Nanobody design against a bacterial RelE/StbE toxin

The target is a bacterial addiction module toxin of the RelE/StbE family, and the binder is a nanobody (VHH).

Target sequence: MKVVWTEPARQDLRQIFEYIAEDSPKAASKLLSIIQERAVLLQDNPHMGRMGRVDGTRELVIAGTTYILPYRVKDNQIQILAVFHEARQWPETFELN

Starting nanobody: QVQLQESGGGLEQAGDSLRLSCAASGLTSNDPFSGWFRQAPGKEREFVAYINWNFGITYYTNSVKGRFTISRDNAKNTVYLQMNSLKPEDTAVYYCARSLSIEDMDDPEEYDYWGQGTQVTVSS

In silico complex, binder last:
Amino acid sequence: MKVVWTEPARQDLRQIFEYIAEDSPKAASKLLSIIQERAVLLQDNPHMGRMGRVDGTRELVIAGTTYILPYRVKDNQIQILAVFHEARQWPETFELN
Amino acid sequence: QVQLQESGGGLEQAGDSLRLSCAASGLTSNDPFSGWFRQAPGKEREFVAYINWNFGITYYTNSVKGRFTISRDNAKNTVYLQMNSLKPEDTAVYYCARSLSIEDMDDPEEYDYWGQGTQVTVSS
């Protein structure tokens, strides 16, 4: 089952990268690599994340970081919906199709 | 047996533009990180630009920011370096590189695969 990054999730990653890279390009690159490596694990275990706060979603906590990936399993795909800092206020819904 | 092949190098005048291409073949894994490095005679290989293929995230060394643009074409498995407003100090052999995992994007030792290089010469 393939991992697909939605455009909102891609925008979240770009903003996080740019914010961190302003002070430490190495830390930004390392974080991006960790998030991608952890997300790939969902391909073999789509339900490894916890039940999500938003109906129809799950959440993958990225160990060793403060970030969480809300995702859903739909259309034989694992769709990454966002990249959130664990302290961030969450939306009531994600844009789902 | 991944192979990377740069093309598009040549002789240019200061202020001109040039686009380098880096085509990959024989990929057996999804290597999402690509970079461009350059090496002038008698100098160490230096970082130029970085792209993460999956997200289109880019980063540039300060001396090329605003002049160079790294991009990709997933269908062609090709990374590009668009070089605008060329300066004589951009003269170097340009190398493309790829890796599955990178913690330090400007460290050549973190890149697994390298091209043979393409010469870019900029005269004043």

The site is mostly helical, comprising target residues R10, L13, R14, F17, P25, K26, S29, K30, L32, S33 and Q36, with W5 on a strand. Numbering is sequential along each chain and follows no antibody scheme. All structures and outcomes here are computed, and none has been tested by experiment.

Each design is made from, and compared with, the parent sequence, meaning the best so far. Substitutions are always in the nanobody, and are carried forward only where stated.

1. Problem: Does a design with F55V, S99A and M105V bind better or worse than the parent sequence? Solution: Worse; predicted binding drops. In the parent, F55 in CDR2 rests against target W5, L13, L32 and Q36, while M105 in CDR3 covers target F17, P25 and S29. S99 has no lasting contact. The design cannot be placed reliably, so the cause stays open and the parent is kept.

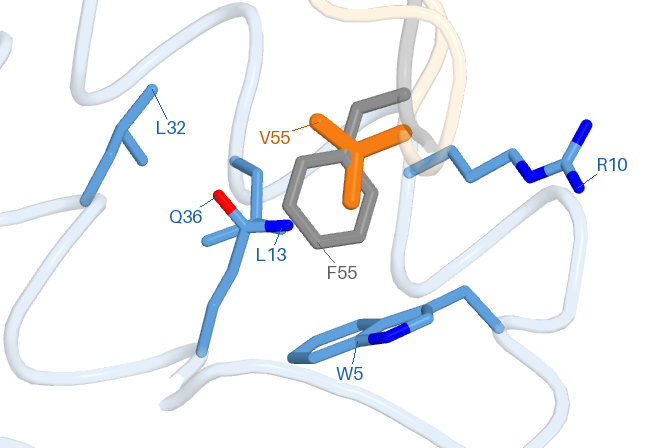
F55V near target W5, L13, L32 and Q36, with the old side chain gray, the new one orange and target residues blue. These views use one predicted model apiece and draw its polar contacts as dashes; the text goes by what most predictions agree on, which may be fewer bonds.

2. Problem: Would you expect Y50G and F55K to destabilise the complex? Solution: Yes, it is likely destabilised severely. Glycine removes the CDR2 ring that meets target F17, and lysine puts a charge where F55 touches hydrophobic target residues. Either could be costly, but no dependable model emerges to show which.

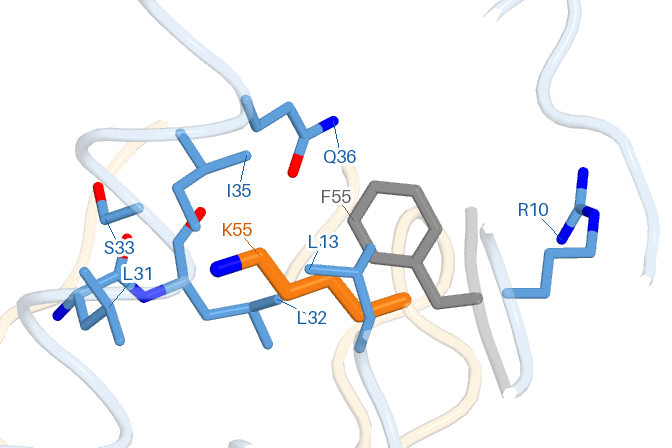
F55K laid onto the parent's pose, near target R10, L13, L32 and Q36.

3. Problem: Is the design with F55P and S101I a tighter or a looser binder? Solution: Much looser, by prediction. The parent's F55 backbone hydrogen-bonds to target R14, and S101 in CDR3 to target S33 and E37. Proline may distort CDR2, and isoleucine lacks serine's hydroxyl, though the binding geometry is too uncertain to check.

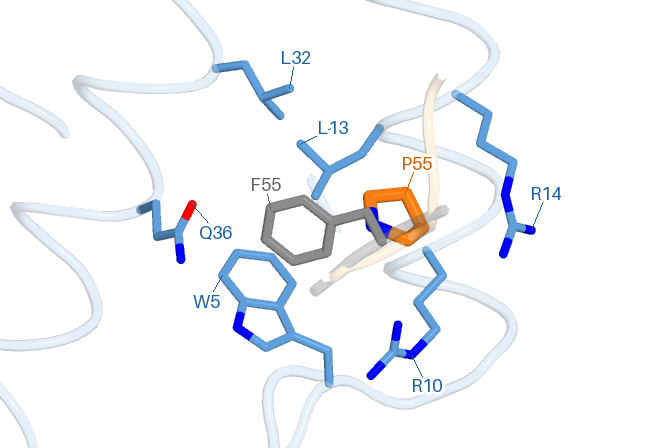
F55P laid onto the parent's pose, near target W5, L13, R14 and L32.

4. Problem: Do F55P and E103M cost anything in binding? Solution: Yes, a large loss is predicted. Methionine removes the negative charge from a CDR3 residue lying against target K30. Again there is no trustworthy placement. Sharing F55P with design 3 makes proline a suspect, although neither design isolates it.

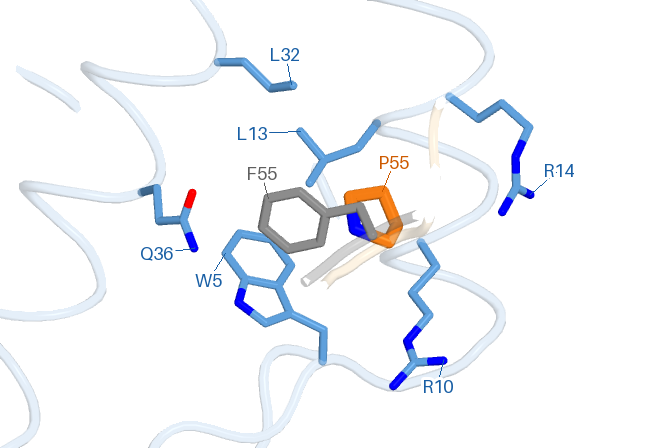
F55P with target W5, R10, L13, R14, L32 and Q36.

5. Problem: Do I102V and M105P improve binding, or are they a liability? Solution: They improve predicted binding. V102 keeps the backbone hydrogen bond to target S29 and adds one to S33. P105 retains S29 but gives up methionine's reach to target F17 and P25. Binder F33 now meets target L32, and binder Y50 both touches and hydrogen-bonds to target S29. Smaller CDR3 side chains may let the nanobody sit closer. This design becomes the parent sequence.

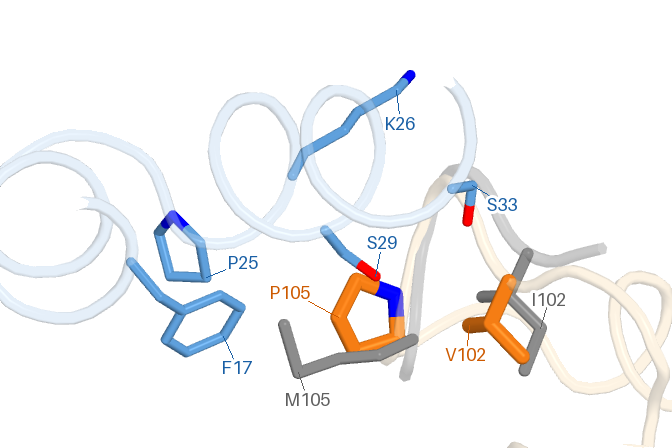
M105P and I102V with target F17, P25, S29 and S33.

6. Problem: Would swapping in N52Y, F55V and E103D be an upgrade? Solution: Yes, a large predicted upgrade. Y52 in CDR2 preserves asparagine's contact with target L32 and hydrogen bond to Q36, and now also lies against Q36. V55 leaves target L13, L32 and Q36, touching W5 and R10 and keeping its backbone bond to R14. D103 stays on target K30. Binder F33 gains target S33, while binder N54 loses its backbone bond to target R10. F55V also appears in design 1, so context seems to matter: perhaps the ring at 52 takes over space vacated at 55. All three substitutions join the parent sequence.

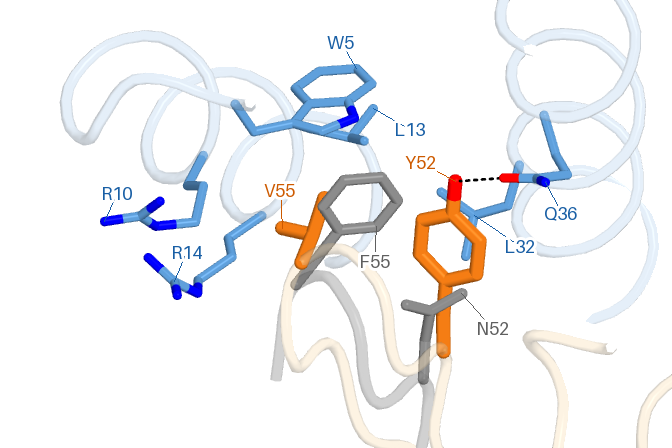
F55V and N52Y with target W5, R10, R14, L32 and Q36.

7. Problem: With T28S, P32V and S101L, does the nanobody hold the target more or less firmly than the parent sequence does? Solution: Far less firmly, according to the prediction. In CDR1, position 28 stays off the target and V32 touches target Q36 as proline does. L101 presses on target S33 and Q36, where serine only grazes S33. Binder F33 loses target S33, and binder N54 its hydrogen bond to Q36, possibly through crowding or a changed CDR1 shape. The parent stays.

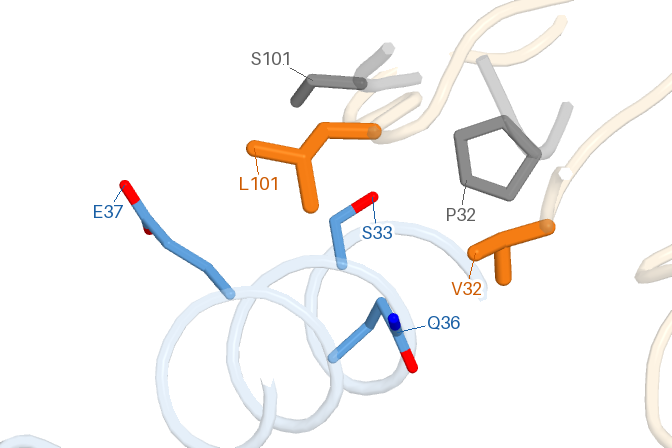
S101L and P32V with target S33, Q36 and E37.

8. Problem: Are P32M, Y50L and Y59F expected to destabilise the complex? Solution: Yes, very likely by a wide margin. M32 leaves target Q36. L50 loses target F17 and the hydrogen bond to S29, which its side chain cannot make. F59 in CDR2 keeps target P25 but also loses F17. New bonds from binder N54 to target R10 and binder S101 to target E37 apparently cannot compensate.

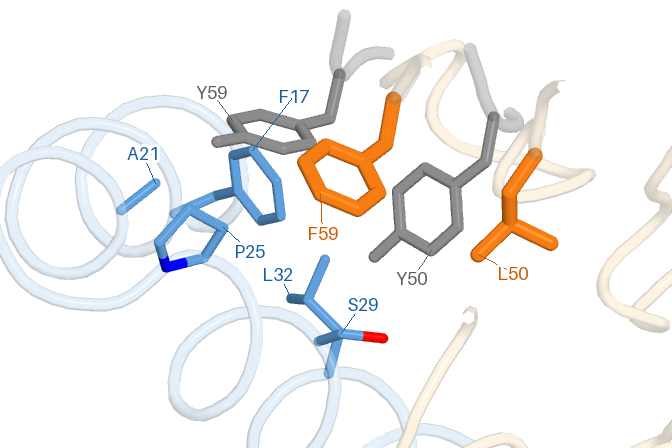
Y59F and Y50L with target F17, P25, S29 and L32.

9. Problem: Do P32F, I57L and T58Q give a tighter or a looser binder? Solution: A far looser one is predicted. F32 still meets target Q36, but L57 in CDR2 holds only target R14 and F17, losing L13 and L32. Q58 drops threonine's faint contact with target F17, which binder Y59 also leaves. Isoleucine's branching near the backbone may fit this hydrophobic patch better.

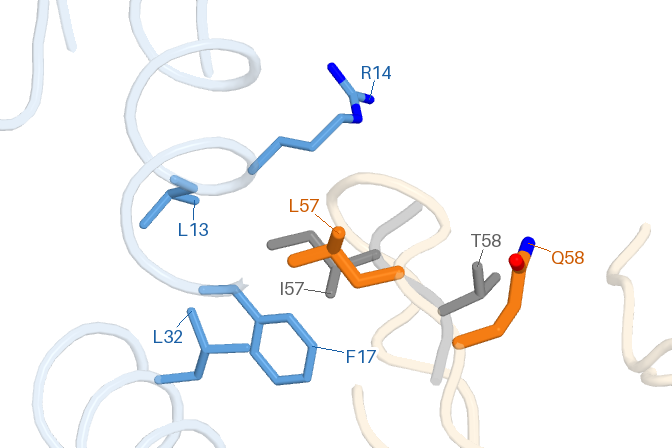
I57L and T58Q with target L13, R14, F17 and L32.

10. Problem: Is there a binding cost to Y52N, S101L and D103E? Solution: Yes, a heavy predicted cost. No reliable arrangement is found. Restoring asparagine removes the ring against target L32 and Q36 while V55 remains small, which may leave a gap. Leucine beside target S33 and a longer acid beside K30 could also contribute.

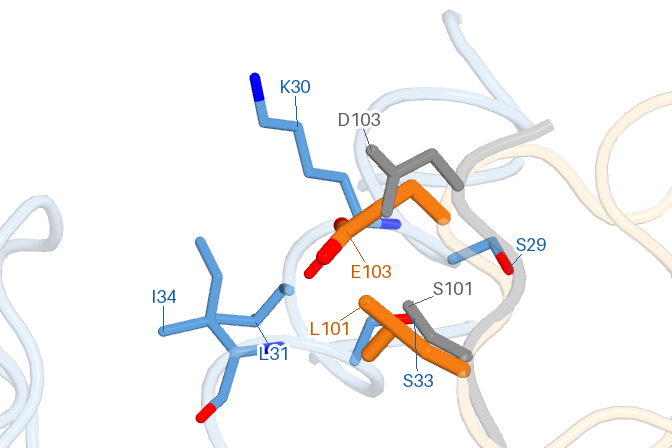
D103E and S101L laid onto the parent's pose, near target S29, K30 and S33.

11. Problem: Are F33M and Y50R an improvement or a liability? Solution: A serious liability, as modelled. The parent's F33 in CDR1 lies on target L32 and S33, and its Y50 on target F17 and S29. Flexible side chains, one charged, plausibly cover this surface less well than rings, though the model is too uncertain to confirm it.

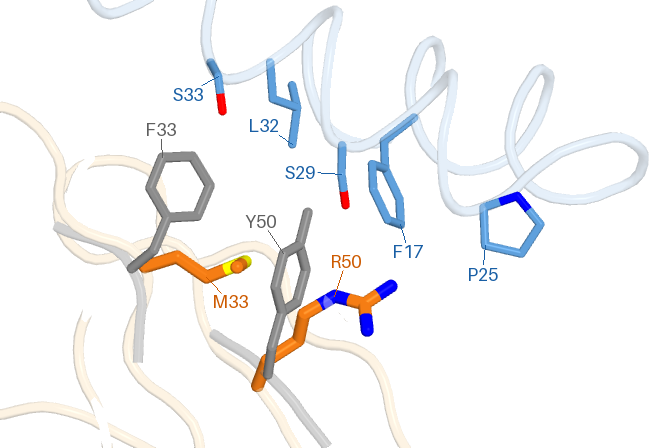
Y50R and F33M with target F17, S29, L32 and S33.

12. Problem: Suppose N54E, V55L and I57L are swapped in; is that an upgrade? Solution: No, a steep predicted downgrade. E54 in CDR2 trades the hydrogen bond to target Q36 for contact with W5 and a salt bridge and backbone bond to R10. L55 shifts from target W5 to L13, which L57 again loses. Binder Y50 and Y59 both leave target F17, and Y52 no longer rests on Q36. The disturbed packing seems to outweigh the new charge pairing.

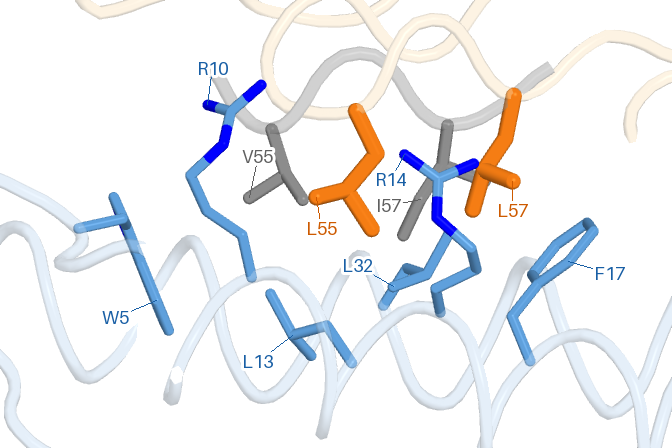
V55L and I57L with target W5, R10, L13, F17 and L32.

13. Problem: With Y50I, S101L and P105Y, is binding better or worse than the parent's? Solution: Much worse; predicted binding falls sharply. I50 loses target F17 and S29, L101 meets target S33 and E37, and Y105 exchanges target S29 for P25 and K26. The nanobody shifts position, and its V55 loses target W5 and the backbone bond to R14. Extra bulk in CDR3 may be displacing CDR2.

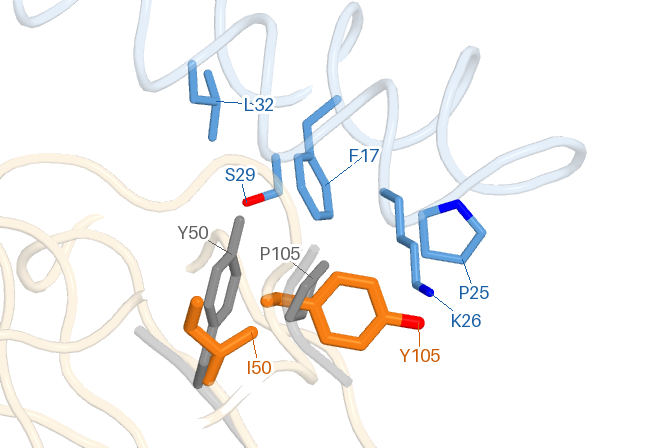
P105Y and Y50I with target F17, P25, K26 and S29.

14. Problem: Would you expect V55T, L100I and D103E to destabilise the complex? Solution: No, stability likely stays about the same. Threonine, shaped much like valine, keeps target W5 and R10, although the backbone bond to R14 goes. Position 100 in CDR3 still just brushes target Q36, and E103 stays on target K30. These conservative substitutions appear tolerated but are not carried forward.

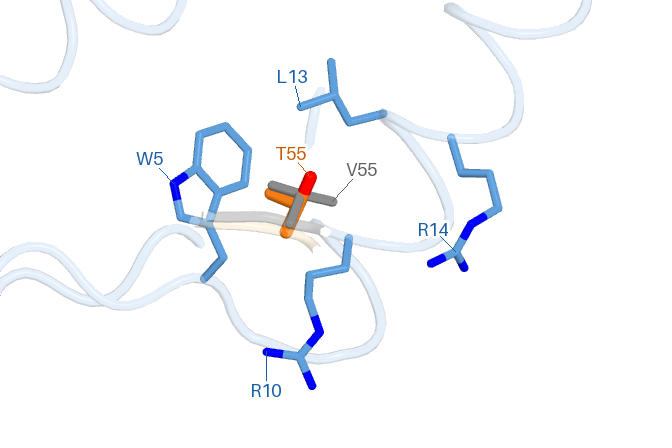
V55T with target W5, R10, L13 and R14.

15. Problem: Is the design with F33Y and I57G tighter or looser? Solution: Far looser, in the prediction. Glycine removes the side chain spanning target L13, R14, F17 and L32, and tyrosine adds a hydroxyl near target L32 and S33. An emptied hydrophobic patch is the likelier problem, but the design has no convincing placement to inspect.

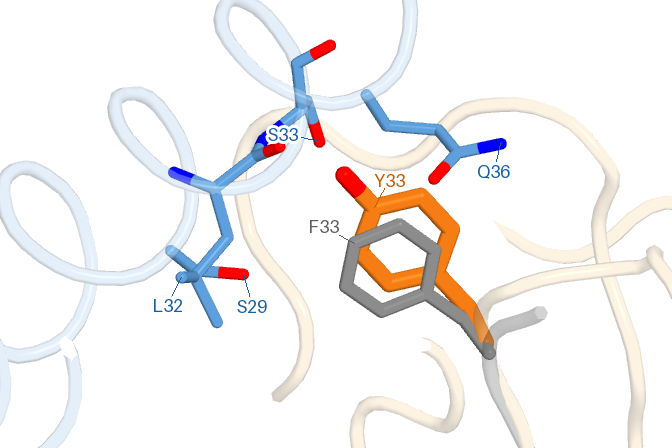
F33Y laid onto the parent's pose, near target S29, L32, S33 and Q36.

16. Problem: Do Y52F and Y59N cost any binding? Solution: Yes, much of the predicted binding is lost. Lacking the hydroxyl, F52 gives up target Q36 and lies on L13 and L32, while binder I57 loses target L13. N59 reaches neither target F17 nor P25. Both tyrosines may matter, and a new salt bridge between binder D104 and target K26 does not rescue the design.

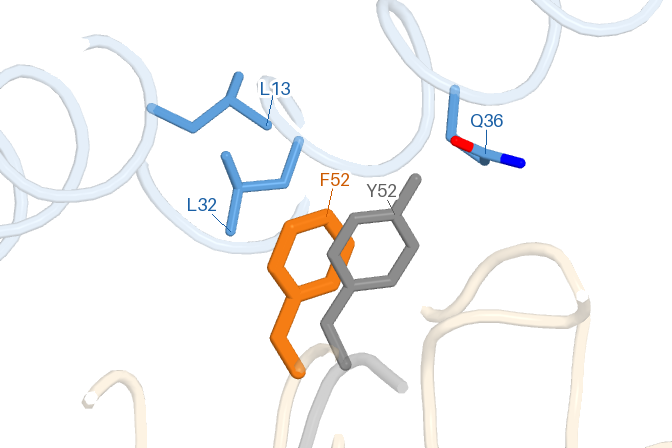
Y52F with target L13, L32 and Q36.

17. Problem: Do P32Q, Y50K and V102T help binding or hinder it? Solution: They are predicted to hinder it badly. They replace the parent's residues that meet target Q36, F17, S29 and S33, leaving no credible model of the complex. Every design replacing Y50 fares poorly, suggesting its ring and hydroxyl suit target F17 and S29, though other substitutions always accompany the change.

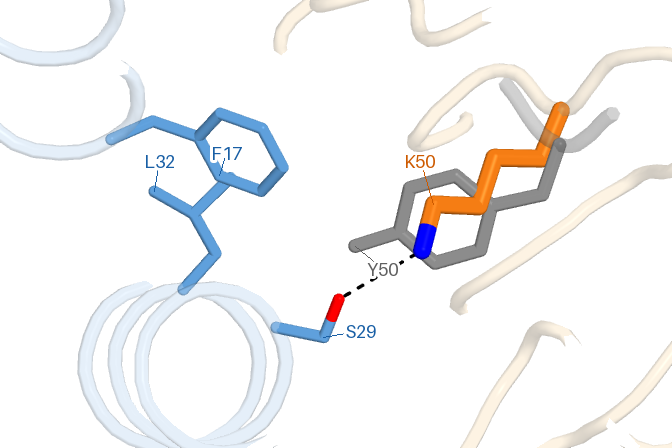
Y50K with target F17, S29 and L32.

18. Problem: Would F33Y and D103S be an upgrade? Solution: No, a predicted downgrade. Y33 keeps target L32 but loses S33. S103 leaves target K30 to hydrogen-bond with S33, while binder V102 loses its backbone bond to that residue. Disturbing the contacts around target S33, or removing the acid beside K30, could explain the drop.

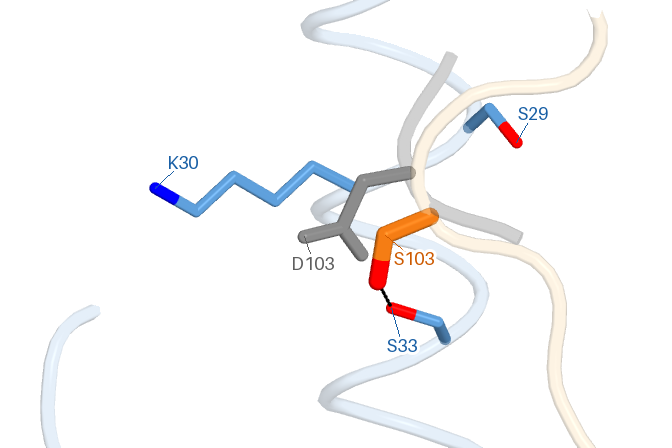
D103S with target S29, K30 and S33.

19. Problem: Does a design with Y52E and D103Y bind better or worse? Solution: Worse; predicted binding declines. E52 retains target L32 and Q36, including the hydrogen bond. Y103 spreads over target K30, S33, I34 and E37, hydrogen-bonding to E37. These richer contacts do not explain the result, although placing a charge against target L32 may be unfavorable. The parent stays.

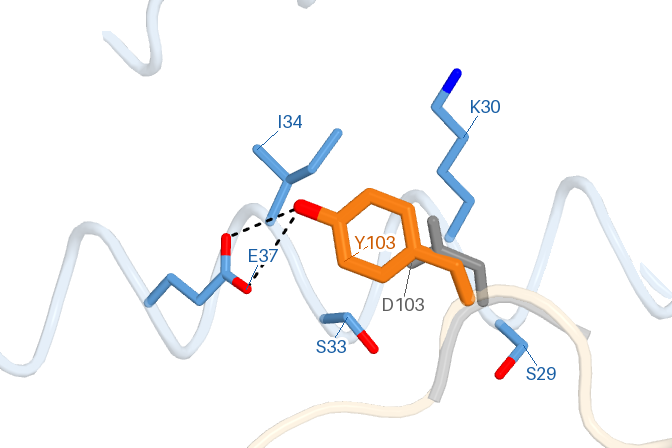
D103Y with target K30, S33, I34 and E37.

The best overall is design 6, which carries N52Y, F55V, I102V, E103D and M105P. Its interface is modelled with confidence, and its predicted binding is far better than the starting nanobody's.

Final nanobody: QVQLQESGGGLEQAGDSLRLSCAASGLTSNDPFSGWFRQAPGKEREFVAYIYWNVGITYYTNSVKGRFTISRDNAKNTVYLQMNSLKPEDTAVYYCARSLSVDDPDDPEEYDYWGQGTQVTVSS

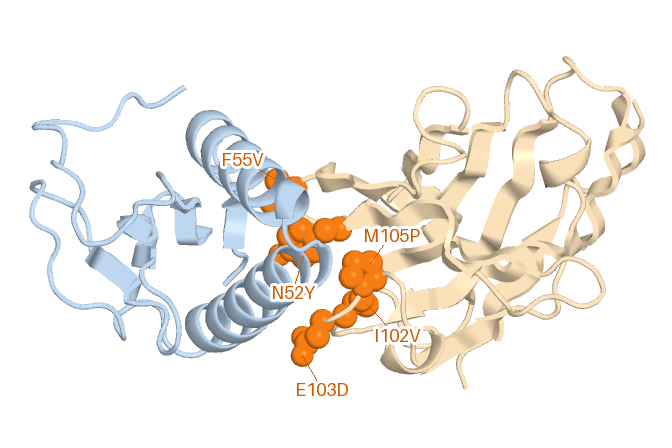
The final complex, with the target pale blue, the binder pale orange and side chains that differ from the start as orange spheres.

What does this target want from a binder? Since substitutions come in groups, each preference is an inference. The predictions favor close CDR2 packing on the helical face: I57 across target L13, R14, F17 and L32, Y50 against target F17 and S29, and Y59 against target F17 and P25. They favor tyrosine at binder position 52, where it can cover target L32 and hydrogen-bond to Q36, paired with a small branched valine or threonine at 55 beside target W5 and R10. Binder N54 and P32 add contact with target Q36, and binder F33 covers target L32 and S33.

In CDR3, the predictions favor compact V102 and P105 near target S29, with the V102 backbone bonding to S29 and S33, and acidic residues at binder positions 103 and 104 beside target K30 and K26. They argue against replacing Y50 or I57, putting proline or lysine at 55, adding a bulky hydrophobic residue at 101, or accepting new peripheral salt bridges at the expense of packing on target L13 and F17.